# Fitting a nanobody to a DUF1971 domain

This site on a DUF1971 domain-containing protein from Alphaproteobacteria poses a problem of mixed chemistry. Aromatic and aliphatic side chains on its strands offer greasy surface to bury, while the proline-rich loops around them expose charges and backbone groups that need water or a hydrogen-bond partner.

Target sequence: MSDPDIQVSRAQPYRSTPIFDENSLPVALRERHDTKPGVWGLIRVLEGRLKLTILDPLYEAILEPDRPGVVIPQQPHFVTPIGAMKMQVDFYKEPPSTEP

Starting nanobody: QVQLVESGGGVVQPGRSLRLSCAASGSISGIYIMGWYRQAPGKQRELVASIYVDGDSTNYADSVKGRFTISRDNSKNTMYLQMNSLKPEDTAVYYCYALQFSGSDYSYGRARTYWGQGTQVTVSS

Predicted structure:
């Protein structure tokens, strides 16, 4: 149980949203919005399915527990629940790297 | 593993153009986003432009909108940055990056980012 210096970690998010479900997901996230300059969003689906809509130009992806979404800084977008689901957004100041 | 090799940097006068290239090779399946960061001396790295691989959705920093254009040639796994109307404040090392979801078609569970070694762009009279 000694030296953890040998284990190198990937970048960590500097902030995360609460876990939302299809009832608690704020209206602001269901409408056109973007992130601050330099801030990447990693959208993780914990249960169910969530549609990610990227704007300018339009691009849609269905997100699932094994298929997260990524929002480029300042990219207009919104999300739409597809039935019951749970999700969370992690924010990074660099492109996300979640694997060890 | 993904290797990214940038080219096209150089020294140019203000108002001129340069075109950067980024060739991706290796295990490139699952690359989701490609783009460019730049870092000027004494400054933090900043995002310049990005493109979603499966679409033609692009994004630009405000400081380069209307002057820079990002594009891809899928047949050559190469991304380009056309830089027009260059200004001294565009002077920086430009780094290509690629974000890849690891795993097969049905198991995108983790993201990994790869970086090129950078190419210098100097805009000076």
């Amino acid at each position: 149980m000694s030296d953890p210096d040998i284990q190198v970690s990937r970048a960590q998010p500097y902030r995360s949203t609460p876990i939302f479900d299809e009832n608690s997901l704020p209206v602001a996230l269901r409408e056109r919005h973007d992130t601050k300059p330099g801030v990447w969003g990693l959208i993780r689906v914990l249960e169910g399915r969530l549609k990610l809509t990227i704007l300018d130009p339009l691009y849609e992806a269905i997100l699932e527990p094994d298929r997260p979404g990524v929002v480029i800084p300042q990219q207009p977008h919104f999300v739409t629940p597809i039935g019951a689901m749970k999700m969370q957004v992690d924010f990074y100041k660099e492109p996300p790297s979640t694997e060890p | 593993q993904v290797q990214l090799v940038e080219s096209g940097g150089g020294v140019v006068q203000p108002g001129r153009s340069l075109r950067l290239s980024c060739a991706a090779s290796g295990s490139i399946s699952g690359i989701y986003i490609m783009g460019w960061y730049r870092q000027a001396p004494g400054k933090q790295r900043e995002l310049v432009a990005s493109i979603y691989v499966d679409g033609d959705s692009t994004n630009y920093a405000d400081s380069v909108k209307g002057r820079f254009t990002i594009s891809r040639d899928n047949s050559k796994n190469t991304m380009y940055l056309q830089m027009n109307s260059l200004k001294p404040e565009d002077t920086a090392v430009y780094y290509c990056y690629a974000l890849q979801f690891s795993g097969s078609d049905y198991s995108y569970g983790r993201a990994r980012t790869y970086w090129g070694q950078g190419t210098q762009v100097t805009v000076s009279s």

All structures and binding outcomes here are computed predictions, not measurements. Numbering runs sequentially along each chain, without an antibody scheme. Each candidate mutates the nanobody and is compared with the baseline, the best design so far.

## Candidate 1

Q: What do p.Gly55Ser in CDR2 and p.Ala111Val in CDR3 do?

A: The candidate scores above the starting design and becomes the baseline. Ser55 reaches target Tyr59, where glycine had no steady contact. Val111 keeps alanine's backbone hydrogen bonds to target Thr98 and adds packing against Leu42 and Pro96. Either gain could explain the result.

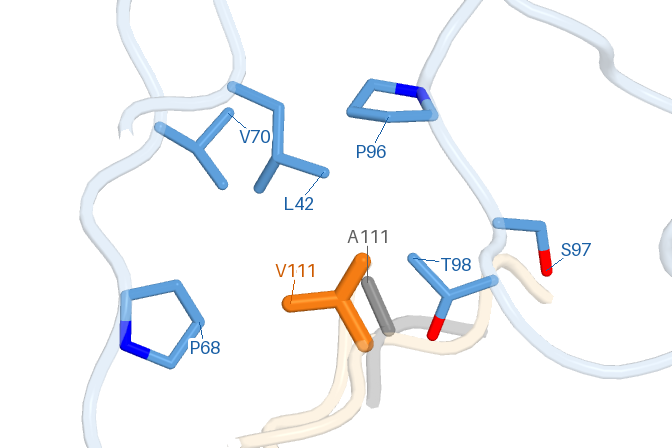
p.Ala111Val near target Leu42, Pro96 and Thr98, with the old side chain gray, the new one orange and the target blue. The close-ups each come from a single predicted structure, whose polar contacts are dashed; some don't hold up in repeat predictions, and the text doesn't count them.

## Candidate 2

Q: How does p.Ser50Ala in CDR2 fare?

A: It ranks about level, so the baseline stays. Both residues rest against target Ile72, suggesting that the hydroxyl contributes little, although binder Leu47 loses touch with target Trp40.

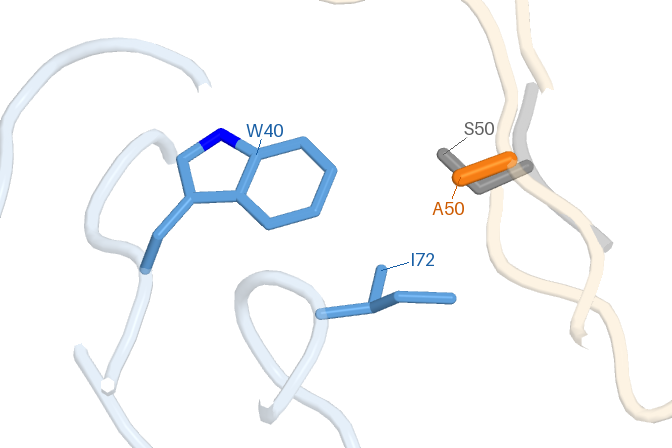
p.Ser50Ala beside target Trp40 and Ile72.

## Candidate 3

Q: What follows from p.Tyr52Met in CDR2 with p.Val111Pro in CDR3?

A: The modelled interface deteriorates, and both are dropped. Tyr52 packs against target Ile54, Ile72 and Gln75 and hydrogen-bonds to the backbone of Val70 and Ile72. Methionine retains only the Ile72 packing. Pro111 still bonds to target Thr98 and touches Leu42, though not Pro96, so the lost tyrosine seems the likelier cause.

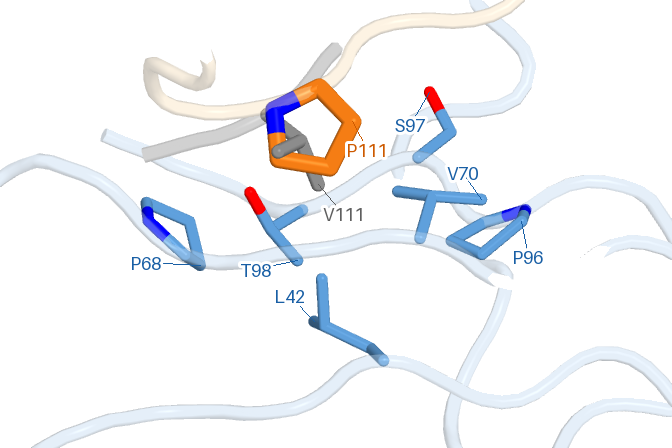
p.Val111Pro near target Leu42, Pro96 and Thr98.

## Candidate 4

Q: What about p.Tyr52His with CDR3's p.Tyr108Leu?

A: This pair ranks worse and is set aside. The shorter histidine only grazes target Val70, Ile72 and Gln75, without tyrosine's hydrogen bonds. Position 108 hardly meets the target either way, which again casts suspicion on position 52.

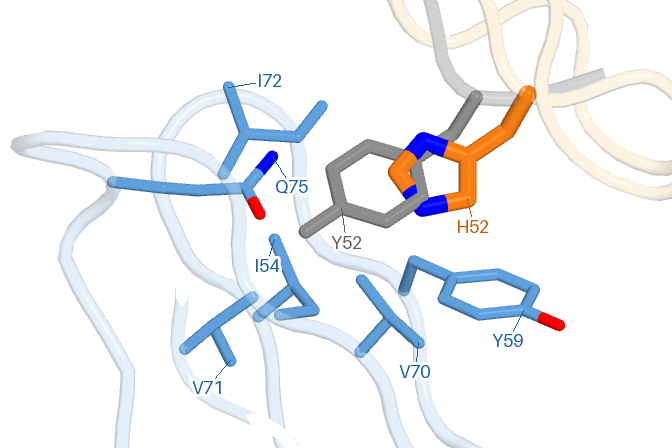
p.Tyr52His facing target Val70, Ile72 and Gln75.

## Candidate 5

Q: How does p.Ser55Tyr in CDR2 compare?

A: It scores about the same, and Ser55 stays. Tyrosine leans on target Tyr59 as serine does, and binder Arg112 picks up target Val8. The position apparently has room for a ring without rewarding it.

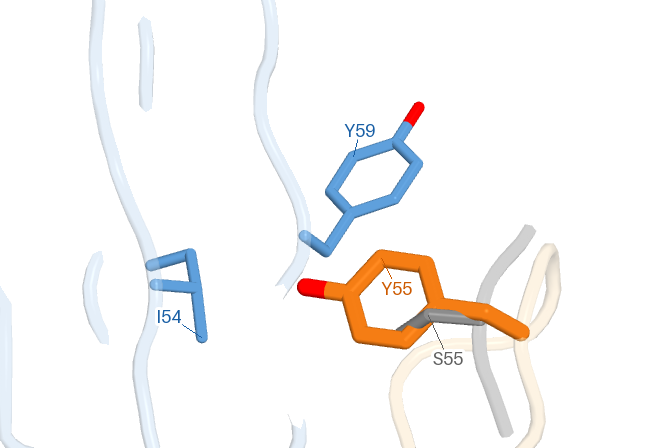
p.Ser55Tyr next to target Ile54 and Tyr59.

## Candidate 6

Q: What is the effect of p.Tyr32Phe in CDR1?

A: The modelled interface improves, giving a new baseline. Both rings pack against target Val70, while binder Thr113 loses a hydrogen bond to target Ser97. The contacts don't explain the gain, though a ring without a hydroxyl may be easier to bury against valine.

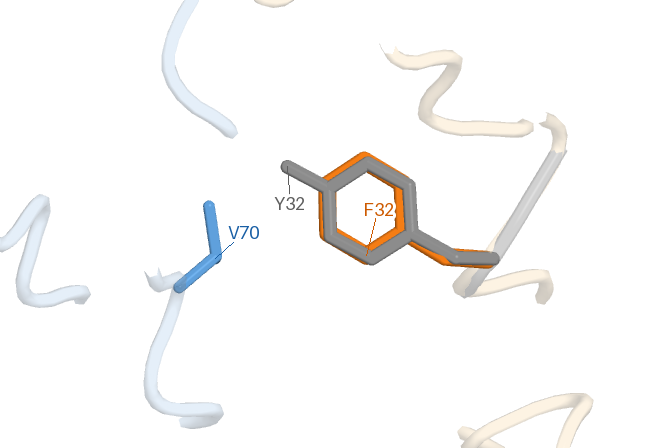
p.Tyr32Phe against target Val70.

## Candidate 7

Q: Where do p.Phe101Trp and p.Tyr108Asp, both in CDR3, lead?

A: The candidate scores far below the baseline and is discarded. Trp101 covers target Arg67 and Pro68, as phenylalanine does. Asp108 gives up tyrosine's packing on target Leu46 and sits at the edge of Asp66, and binder Asn59 loses its bond to target Gln75. Like-charge repulsion or the bulkier ring could be responsible.

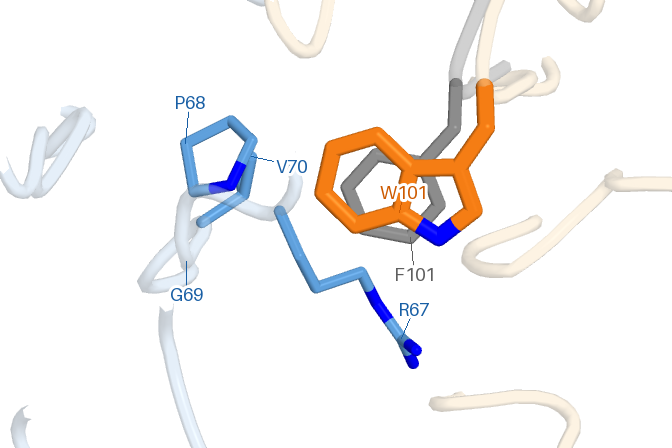
p.Phe101Trp beside target Arg67 and Pro68.

## Candidate 8

Q: What happens with p.Ser50Gln and p.Tyr52Phe in CDR2?

A: The pair ranks far worse, and neither is kept. No reliable binding arrangement emerges, so new contacts cannot be read. Glutamine may crowd the spot where serine meets target Ile72, and phenylalanine lacks the hydroxyl for bonding to the target backbone.

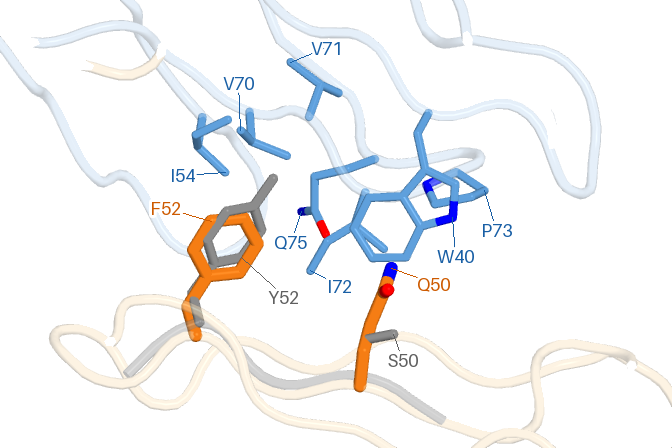
p.Tyr52Phe and p.Ser50Gln, laid onto the earlier design's pose, near target Trp40, Val70 and Ile72.

## Candidate 9

Q: How do p.Ser57Arg in CDR2 and p.Gly109Asn in CDR3 perform?

A: The modelled interface deteriorates sharply, so the baseline holds. Arg57 extends serine's contact with target Pro57 to Ile54 and Tyr59. Asn109 packs on target Asp66, and its backbone bond moves there from Pro65. The added contacts don't account for the drop, but burying a charge or losing glycine's flexibility might.

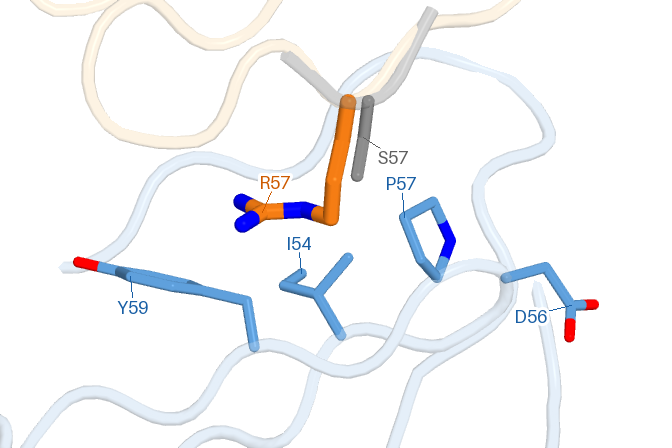
p.Ser57Arg near target Ile54, Pro57 and Tyr59.

## Candidate 10

Q: What comes of p.Ser50Met in CDR2 with p.Tyr106Arg in CDR3?

A: They score far below the baseline and are dropped. Met50 still touches target Ile72, but the nanobody shifts: its Ile33 leaves target Trp40 and Ile72, and its Leu47 trades Pro73 for Ile72. Neither residue at 106 makes steady contact, so crowding by methionine is the more plausible cause.

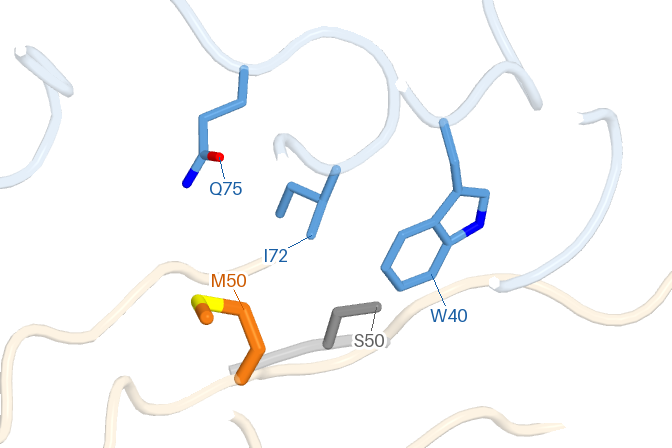
p.Ser50Met among target Trp40, Ile72 and Gln75.

## Candidate 11

Q: What changes with p.Ile51Phe in CDR2 and p.Phe101His in CDR3?

A: The candidate ranks better and takes over as baseline. Position 51 only brushes target Ile72 before and after, and His101 keeps the packing on Arg67 and Pro68. Elsewhere, binder Tyr52 gains target Tyr59, and binder Thr113 regains its bond to Ser97. A more polar ring may suit the arginine-bearing loop, or Phe51 may adjust CDR2; neither is isolated.

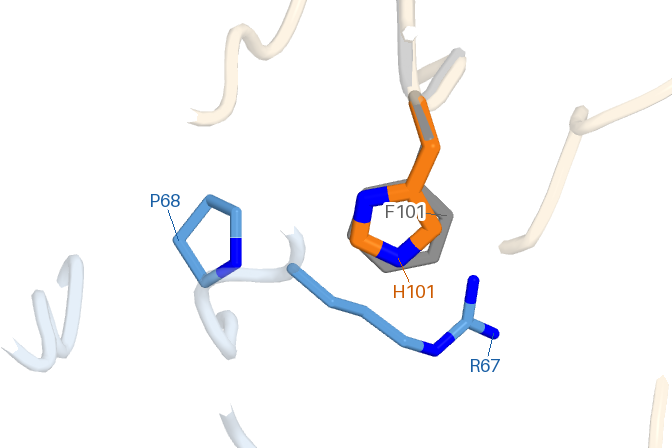
p.Phe101His against target Arg67 and Pro68.

## Candidate 12

Q: How does CDR2 respond to p.Tyr52Arg with p.Ser57Val?

A: The candidate scores below the baseline, which is retained. Arg52 keeps target Ile54, Tyr59 and the Val70 backbone bond, and bonds to Gln75, but loses Ile72. Val57 adds packing on target Tyr59 yet cannot make serine's hydrogen bond to Gln75.

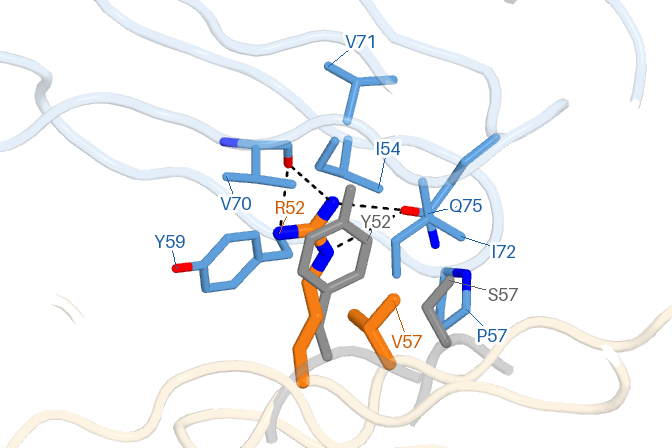
p.Tyr52Arg and p.Ser57Val near target Pro57, Tyr59, Ile72 and Gln75.

## Candidate 13

Q: And p.Tyr52Arg with p.Ser57Asn?

A: The modelled interface is about as good as the baseline's, which stays. Asn57 hydrogen-bonds to target Gln75 and the Pro57 backbone, while Arg52 now packs on Ile72 as well. Only position 57 differs from the previous candidate, suggesting that it favors a hydrogen-bonding side chain, at least alongside Arg52.

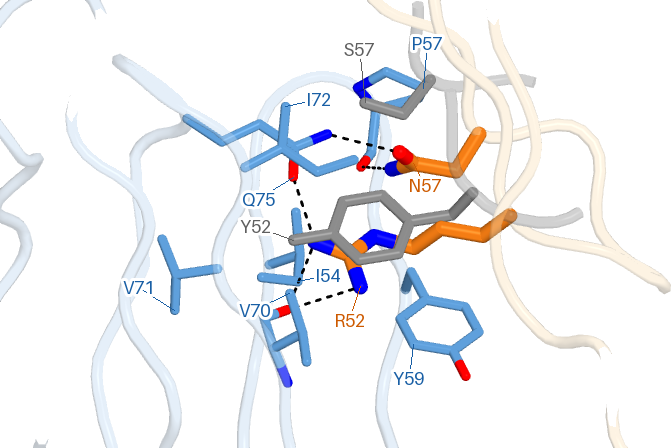
p.Tyr52Arg and p.Ser57Asn near target Pro57, Tyr59, Ile72 and Gln75.

## Candidate 14

Q: What do p.Asp54Ala in CDR2 and p.Tyr114Ser in CDR3 bring?

A: The ranking is essentially unchanged, and neither is adopted. Ala54 touches target Tyr59 as aspartate does. Ser114 loses tyrosine's contact with target Val8, while binder Val111 regains Leu42 and Pro96. Neither original side chain looks essential, though opposing effects could cancel.

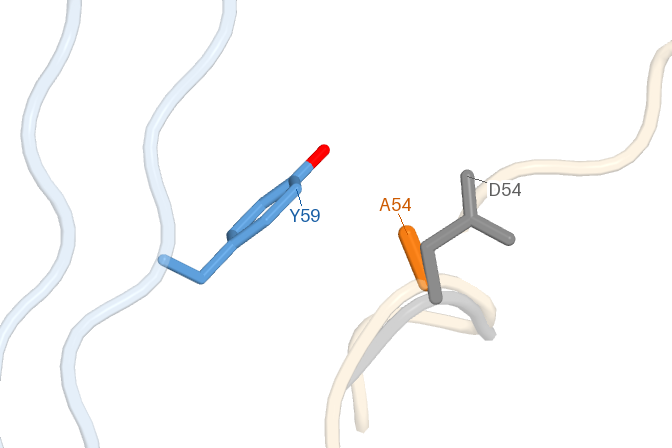
p.Asp54Ala beside target Tyr59.

## Candidate 15

Q: What results from p.Ser55Asp in CDR2 and p.His101Phe in CDR3?

A: The candidate ranks far worse and is not carried forward. Position 55 still meets target Tyr59, position 101 still meets Arg67 and Pro68, and binder Arg110 even gains a salt bridge to target Glu99. Contacts offer no explanation. Phe101 served in earlier baselines, so Asp55, a charge between two binder aspartates, is suspect, though the reversion may contribute.

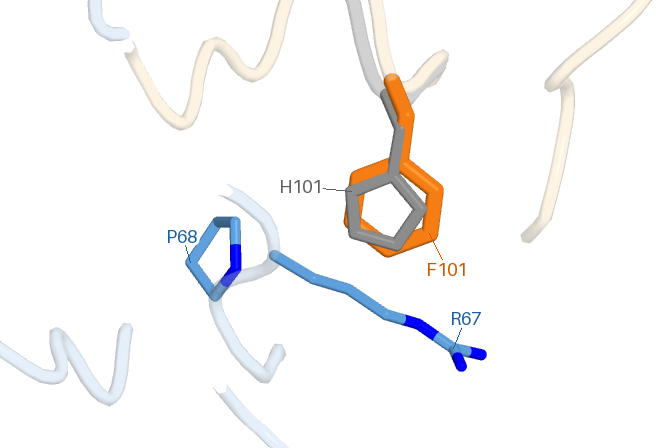
p.His101Phe against target Arg67 and Pro68.

## Candidate 16

Q: How do p.Ile33Lys in CDR1 and p.Gly109Ala in CDR3 fare?

A: They score far below the baseline, which stands. The complex has no trustworthy predicted arrangement. Lysine would bring a charge to where Ile33 nestles among target Trp40, Val70 and Ile72. Alanine could restrict the backbone through which Gly109 bonds to target Pro65. Either could be the cause.

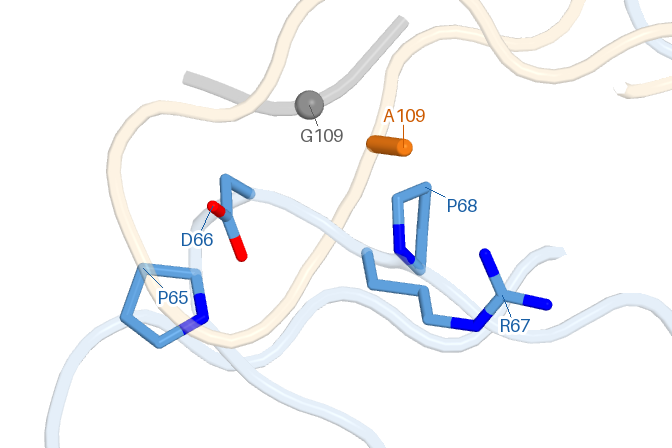
p.Gly109Ala, laid onto the earlier design's pose, near target Pro65 and Asp66.

## The final design

Candidate 11 is the overall best, carrying p.Tyr32Phe, p.Ile51Phe, p.Gly55Ser, p.Phe101His and p.Ala111Val. It ranks far better than the start, with a confidently predicted interface.

Final sequence: QVQLVESGGGVVQPGRSLRLSCAASGSISGIFIMGWYRQAPGKQRELVASFYVDSDSTNYADSVKGRFTISRDNSKNTMYLQMNSLKPEDTAVYYCYALQHSGSDYSYGRVRTYWGQGTQVTVSS

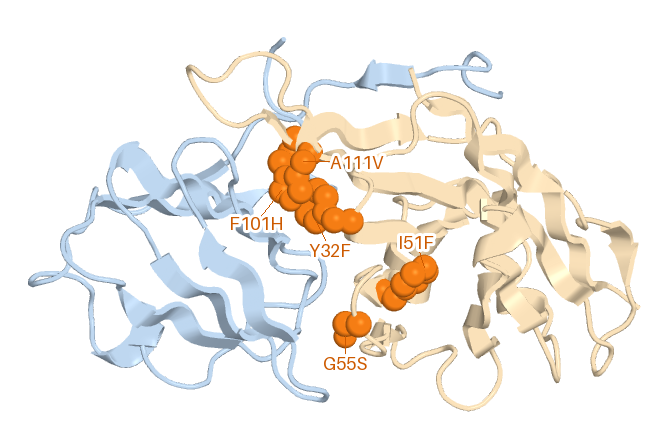
The final complex, with the target pale blue, the binder pale orange and the side chains that differ from the start as orange spheres.

## What this target wants

The predictions favor hydrophobic cover for target Trp40, Val70 and Ile72, supplied by binder Phe32, Ile33 and Leu99, with a small serine or alanine at 50. Binder position 52 appears to need both packing and hydrogen bonding to the target backbone: tyrosine does this, and arginine keeps pace when paired with Asn57. Serine or asparagine at 57 can engage target Gln75, and neutral residues suit 55.

In CDR3, the favored design sets His101 against target Arg67 and Pro68 and uses the backbones of Gly109 and Val111 to bond to target Pro65 and Thr98. Binder Tyr37, Tyr97 and Trp115 surround target Pro95, and binder Arg45 pairs with target Glu94, though these go untested.

The predictions caution against long side chains at 50, methionine, histidine or phenylalanine at 52, new charges at 33, 55, 57 or 108, and replacing Gly109. Each warning rests on paired mutations, so the individual blame remains an inference.